Q: What is the starting design, and how does it sit on its target?

A: It is a nanobody (VHH) of 114 residues, numbered sequentially, paired with a helix-turn-helix protein from Bacillota. All structures and outcomes here are computed, not measured. At the start, the nanobody has no reliable predicted placement on the target.

Target sequence: MYTKRELTPFGVAVKKALIDRRMTQQELARRIGTSRQYLDLILFGQRAGTQYVTRIIKALDLRIEDNEKTA

Starting nanobody: QVQLVESGGGLVQAGGSLRLSCAASGSISKYILVGWYRQAPGKQRELVAAILFYVQIIYADSVKGRFTLSRDNAKNTVYLQMNSLKPEDTAVYYCNVASRDDYWGQGTQVTVSS

Co-folded model of the target and the binder:
Amino acid sequence: MYTKRELTPFGVAVKKALIDRRMTQQELARRIGTSRQYLDLILFGQRAGTQYVTRIIKALDLRIEDNEKTA
Amino acid sequence: QVQLVESGGGLVQAGGSLRLSCAASGSISKYILVGWYRQAPGKQRELVAAILFYVQIIYADSVKGRFTLSRDNAKNTVYLQMNSLKPEDTAVYYCNVASRDDYWGQGTQVTVSS
Repeated sequence: MYTKRELTPFGVAVKKALIDRRMTQQELARRIGTSRQYLDLILFGQRAGTQYVTRIIKALDLRIEDNEKTA
Repeated sequence: QVQLVESGGGLVQAGGSLRLSCAASGSISKYILVGWYRQAPGKQRELVAAILFYVQIIYADSVKGRFTLSRDNAKNTVYLQMNSLKPEDTAVYYCNVASRDDYWGQGTQVTVSS
């Protein structure tokens, strides 16, 4: 038996940023002060993670692509 | 840099409703997080509700089903509709937008009496 789940839009952005920076999810969890397992729950939308969301954004320097024409 | 101004706070009886507004001096659509935090006396500031990456809305468990976050991009304004208010919702509510840098409003007091 397996459990099927999908990344949230935030989770996708985080996974992409980890790849771009060659950083593991474990290292990100350490930087923001949580476990890899709890971070995983946040990225898959199983926990809101309201305490950590801003820390994640800053740690990865997440940005919205600037596309003024599609506003 | 953006300036944020909150309004709509006040005193309300338990069970009542308030609608908070946050007017921004510029576009808020470029921020990864747009939303509301609150801080009660003696407690740490906590995220109450936020829009992440344009479409994903998250709520603290304590407010789910009672609070609704929305925005009006044409007016660069974010709203927090607070229904079924409880005394434990008493706090200063802050508007926040965040990316690499973040910006905060001055806060608006919400007090819920029993």

Q: The first step is I58W+S99D. How does it fare?

A: It ranks lower than the starting design. The replacements put a large aromatic ring in the binder's CDR2 loop and a negative charge in CDR3. Neither design has a dependable pose, so contacts cannot explain the drop.

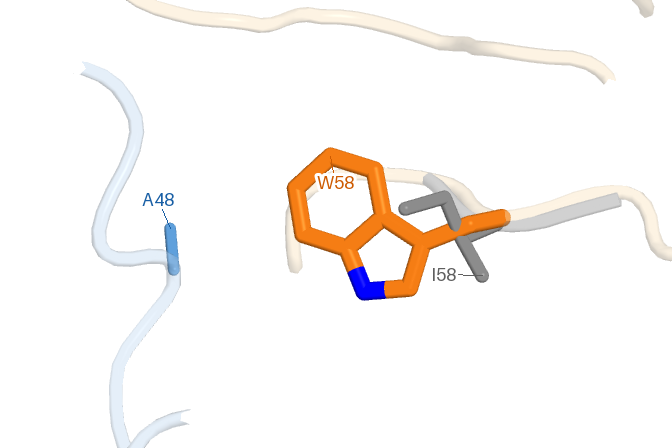
I58W near target Ala48, with the old binder laid onto the new pose; in close-ups, old side chains are gray, new ones orange and target residues blue. Throughout, dashed lines are the polar contacts of just the one model drawn; the discussion ignores those that don't recur across predictions.

Q: What about Y54K+Q56G, both in CDR2?

A: This pair is predicted to be harmful. It trades a ring for a positive charge and removes a side chain that can form hydrogen bonds. The placement remains uncertain, leaving the cause open.

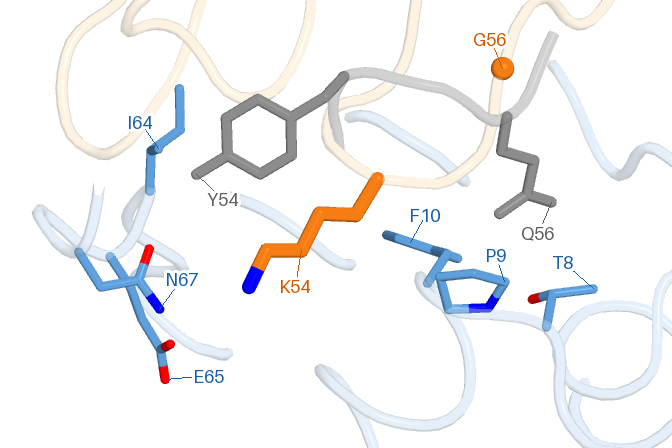
Y54K+Q56G with target Thr8, Pro9, Phe10 and Ile64.

Q: And Y54F+R100K?

A: It is predicted to be harmless, ranking about level with the start. Both replacements are conservative: the CDR2 ring loses its hydroxyl, and the CDR3 residue stays positive. No clear pose emerges, and the starting design remains the parent sequence.

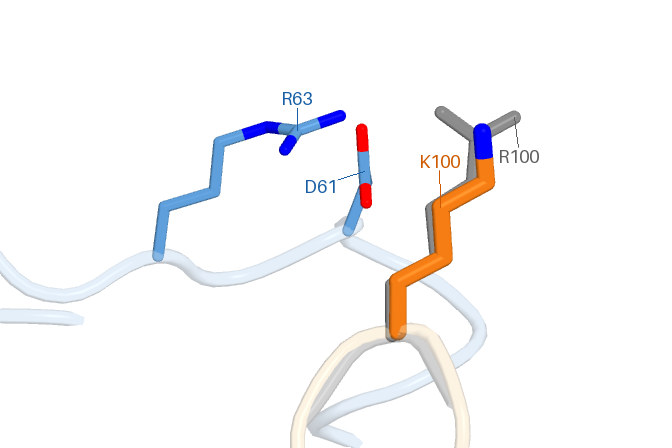
R100K with target Asp61 and Arg63.

Q: What does Y31M+I32L do in CDR1?

A: It ranks lower. A flexible side chain replaces a ring, and the branch point of its neighbor moves away from the backbone. Again, there is no trustworthy interface to interpret.

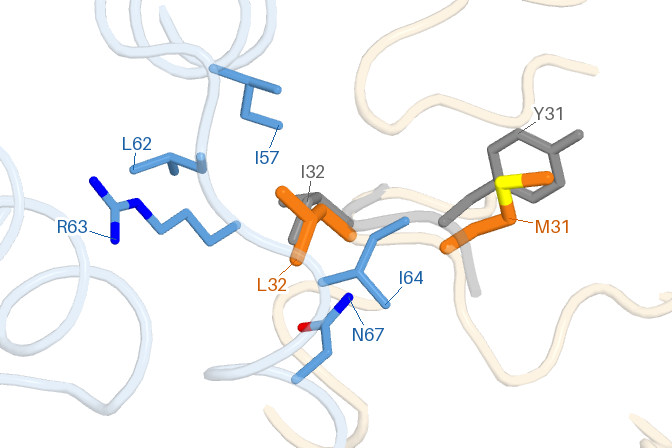
Y31M+I32L with target Ile57, Leu62, Arg63 and Ile64.

Q: How does F53L+D102E compare?

A: It ranks far higher and becomes the parent sequence. The nanobody now has a well-defined pose. Its Leu53, in CDR2, rests against Pro9 and Phe10 in a target helix, while its Glu102, in CDR3, lies against target Lys58 and forms a salt bridge with it. Leucine may fit that nonpolar surface better than a rigid ring, and glutamate reaches farther than aspartate, but the credit belongs to the pair.

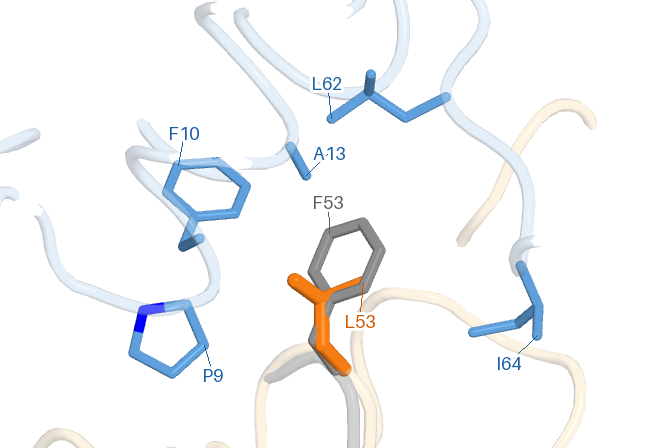
F53L with target Pro9, Phe10, Ala13, Leu62 and Ile64.

Q: What happens with L52P+E102N?

A: The design ranks far lower, and its pose becomes uncertain. In the parent sequence, binder Leu52 in CDR2 covers target Phe10 and Val53. Proline offers less nonpolar reach and constrains the backbone, while neutral asparagine cannot keep Glu102's salt bridge to target Lys58. Either change could be responsible.

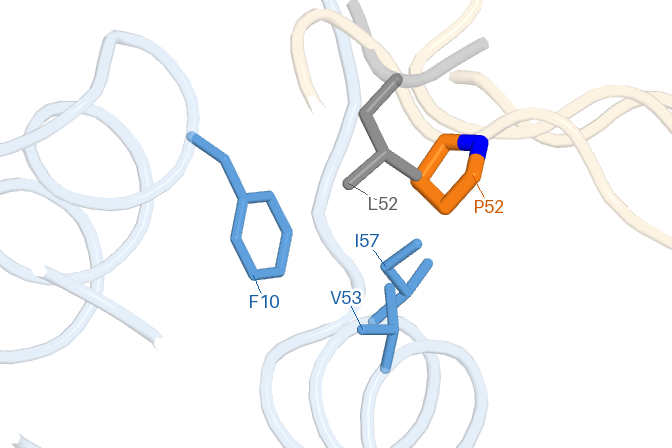
L52P with target Phe10, Val53 and Ile57.

Q: What is the outcome of S29K+Y54R?

A: It is predicted to be helpful, and both replacements are carried forward. Binder position 29, in CDR1, only grazes target Ile64 as either serine or lysine. Binder Tyr54 has no consistent contact, whereas Arg54 lies against Ile64, plausibly using the nonpolar stem of its side chain. That contact may explain the gain, although Y54R is not tested alone.

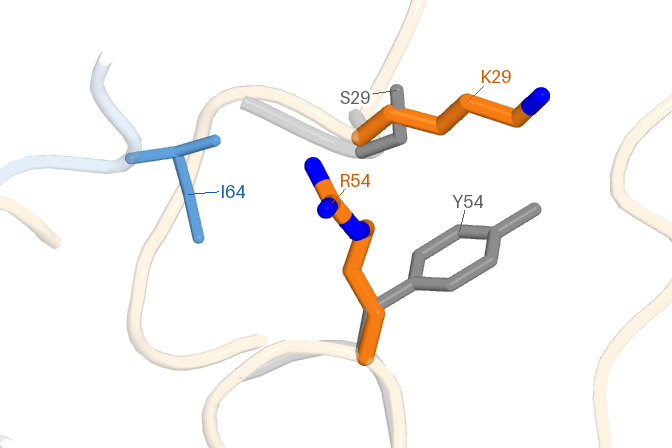
S29K+Y54R with target Ile64.

Q: How about L33Y+R100M?

A: This step ranks far lower, with no reliable pose. In the parent sequence, binder Leu33 in CDR1 sits against Ile57 on a target helix, and tyrosine may be too bulky there. Binder Arg100 only brushes target Lys58, Asp61 and Leu62, but the loss of its charge could also matter.

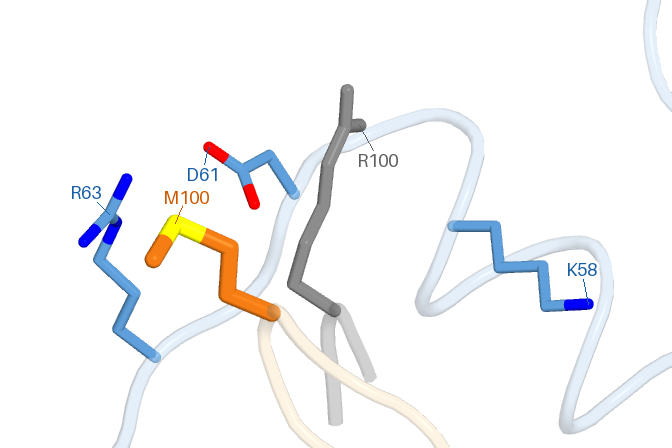
R100M with target Lys58, Asp61 and Arg63.

Q: Where does L52I+Q56M rank?

A: Far lower, although it keeps a defined pose. Binder Gln56 lies against target Thr8 and Pro9, hydrogen bonding to Thr8 and to the backbone of Phe10. Met56 touches Thr8 and Phe10 but makes neither bond, and binder Leu53 loses contact with Pro9. Binder Ile52 keeps leucine's contact with Phe10, and both it and binder Leu33 touch target Val53. The extra nonpolar contact apparently cannot make up for the lost hydrogen bonds, though the isoleucine may carry its own cost.

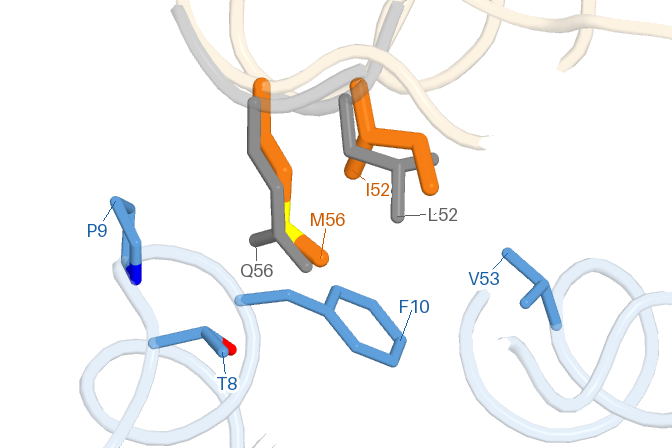
L52I+Q56M with target Thr8, Pro9, Phe10 and Val53.

Q: What follows from L33Y+Y59W?

A: It is predicted to be very harmful, and the placement is no longer clear. Binder Tyr59, in CDR2, only skims target Ala48 and Thr50 before it is enlarged. Both steps containing L33Y lose the pose, which suggests that the space beside target Ile57 suits leucine better, though each includes another replacement.

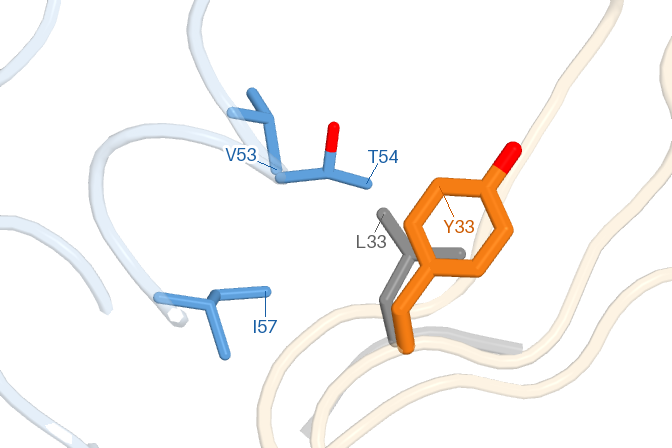
L33Y with target Val53, Thr54 and Ile57.

Q: And K29S+I32V?

A: This ranks higher and becomes the parent sequence. Binder position 29 returns to serine, still just grazing target Ile64. Binder Val32 nestles against the same target residues as isoleucine: Ile57 and the loop residues Leu62, Arg63 and Ile64. The smaller side chain may fit more comfortably, but these unchanged contacts do not explain the gain.

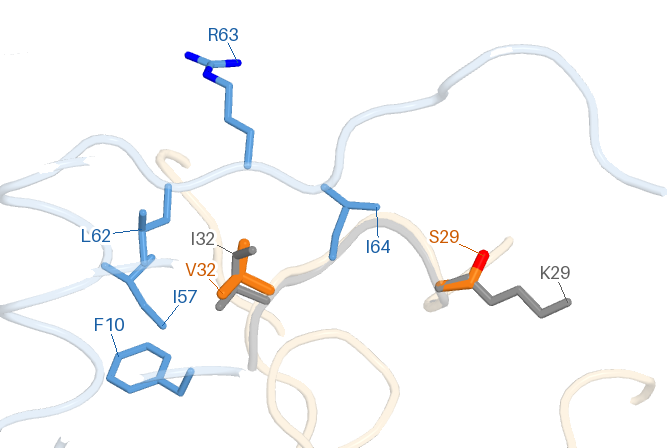
K29S+I32V with target Phe10, Ile57, Leu62, Arg63 and Ile64.

Q: What does L53V+Q56S do?

A: It ranks far lower and leaves the pose in doubt. Both binder side chains become shorter. Valine may fall short of target Phe10, which Leu53 touches, and serine may be unable to reproduce Gln56's hydrogen bonds to target Thr8 and the Phe10 backbone.

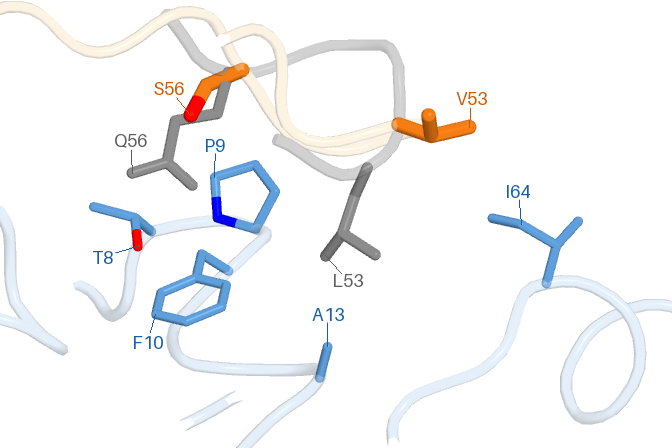
L53V+Q56S with target Thr8, Pro9, Phe10, Ala13 and Ile64.

Q: How does L52D+R100Q fare?

A: The pair is predicted to be strongly harmful, with no dependable placement. In the parent sequence, binder Arg100 sits near target Arg63, so glutamine removes a possible repulsion. However, aspartate replaces the leucine covering target Phe10 and Val53, and burying a charge against those nonpolar residues would probably be costly.

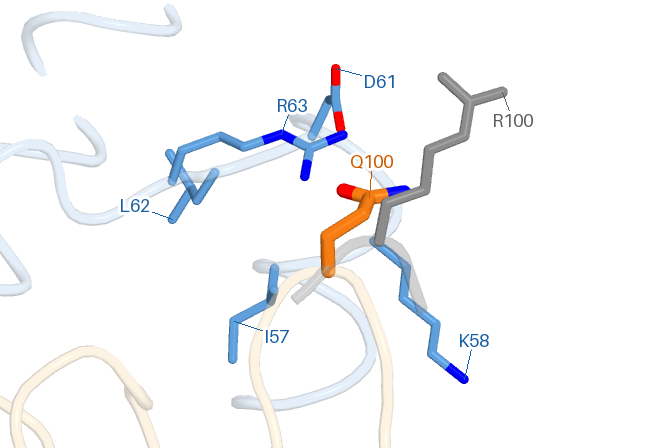
R100Q with target Ile57, Lys58, Asp61, Leu62 and Arg63.

Q: What about I58T+R100N?

A: It ranks lower. Binder Ile58 rests on target Thr50 and Val53, while the smaller, more polar threonine merely brushes Ala48. Binder Asn100 removes the like-charge pairing with target Arg63 and only lightly touches Asp61, Leu62 and Arg63. The lost packing may outweigh any electrostatic relief.

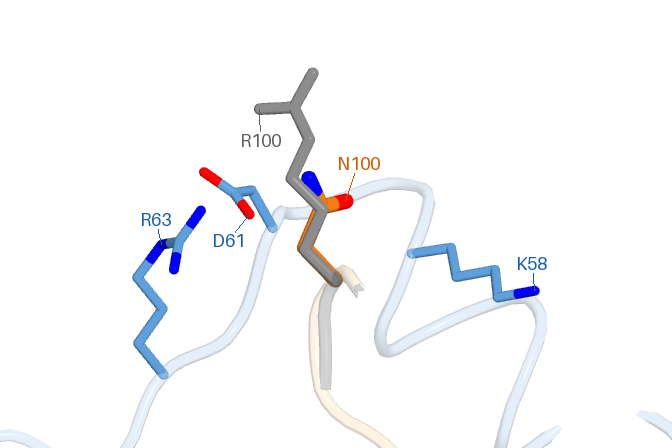
R100N with target Lys58, Asp61 and Arg63.

Q: What is predicted for V32L+S99Y?

A: It ranks far lower. Binder Leu32 keeps valine's neighbors, target Ile57, Leu62, Arg63 and Ile64. Binder Ser99 only grazes target Ile57, Lys58 and Leu62, whereas Tyr99 lies against Arg63. The contacts give no clear reason for the drop. Shape may matter, since the earlier step with leucine at binder position 32 also ranks lower.

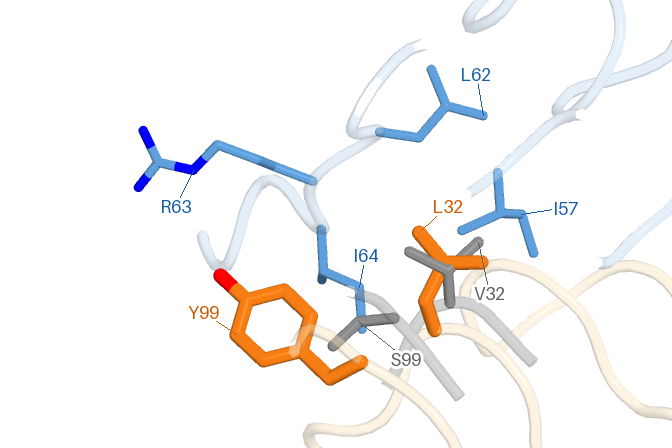
V32L+S99Y with target Ile57, Leu62, Arg63 and Ile64.

Q: How does I58Y+S99F turn out?

A: It is predicted to be very harmful, and no clear pose remains. Aromatic rings replace both binder Ile58, which sits against target Thr50 and Val53, and the small Ser99. Either ring might crowd the interface.

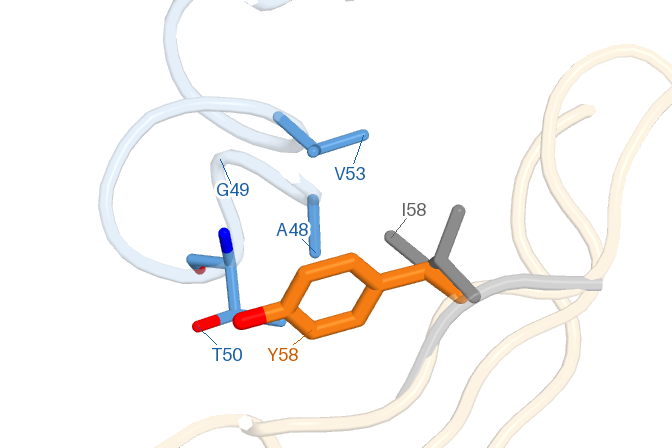
I58Y with target Ala48, Gly49, Thr50 and Val53, the variant laid onto the earlier design's pose.

Q: And L52K+Y59R?

A: This ranks far lower, also without a reliable placement. Binder Tyr59 has only slight contact with target Ala48 and Thr50, so Leu52's contact with target Phe10 and Val53 seems the larger thing to lose. As with aspartate, a charge probably suits that surface poorly.

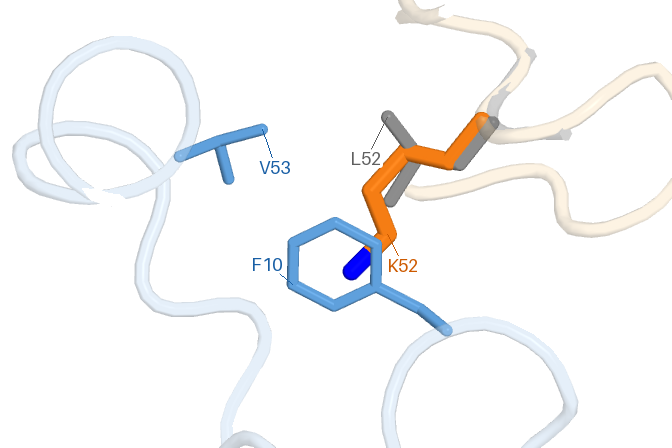
L52K with target Phe10 and Val53.

Q: Which design is best overall?

A: The parent sequence reached with K29S+I32V. It differs from the start by I32V+F53L+Y54R+D102E, ranks far higher and has a well-defined predicted interface.

Final nanobody: QVQLVESGGGLVQAGGSLRLSCAASGSISKYVLVGWYRQAPGKQRELVAAILLRVQIIYADSVKGRFTLSRDNAKNTVYLQMNSLKPEDTAVYYCNVASRDEYWGQGTQVTVSS

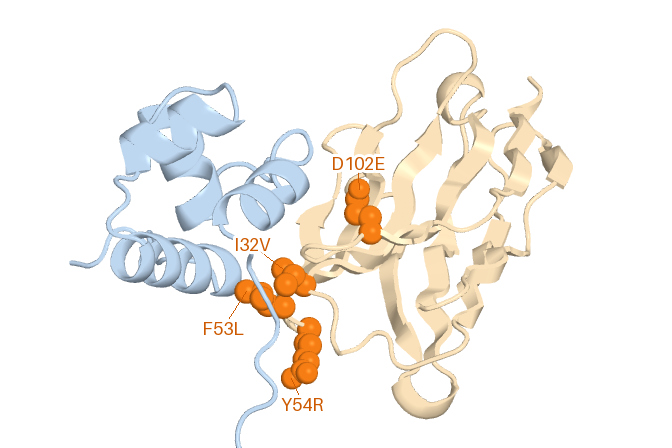
The whole final complex, with the target pale blue, the binder pale orange and side chains that differ from the start as orange spheres.

Q: What does this target want from a binder?

A: The predictions favor aliphatic side chains of modest size on its nonpolar surface. Binder Leu52 and Leu53 cover target Phe10, with Leu52 also reaching Val53. Binder Val32 and Leu33 meet target Ile57, and Val32 extends to the loop from Leu62 to Ile64. Binder Ile58 rests on target Thr50 and Val53. Around these, binder Val55 touches target Pro9, Arg54 touches Ile64, and framework Leu47 touches Thr50.

They also favor polar groups with the reach to meet specific partners: binder Gln56 for target Thr8 and the Phe10 backbone, and binder Glu102 for target Lys58. The binder's framework Tyr37 adds a hydrogen bond to target Thr54.

The predictions argue against charge or proline at binder position 52, leucine at 32, aromatic rings at 33, 58 or 99, and giving up the glutamine at 56. Binder Arg100 sits near a like charge, yet no step replacing it ranks higher. Because every step pairs two replacements, these preferences for single positions remain inferences.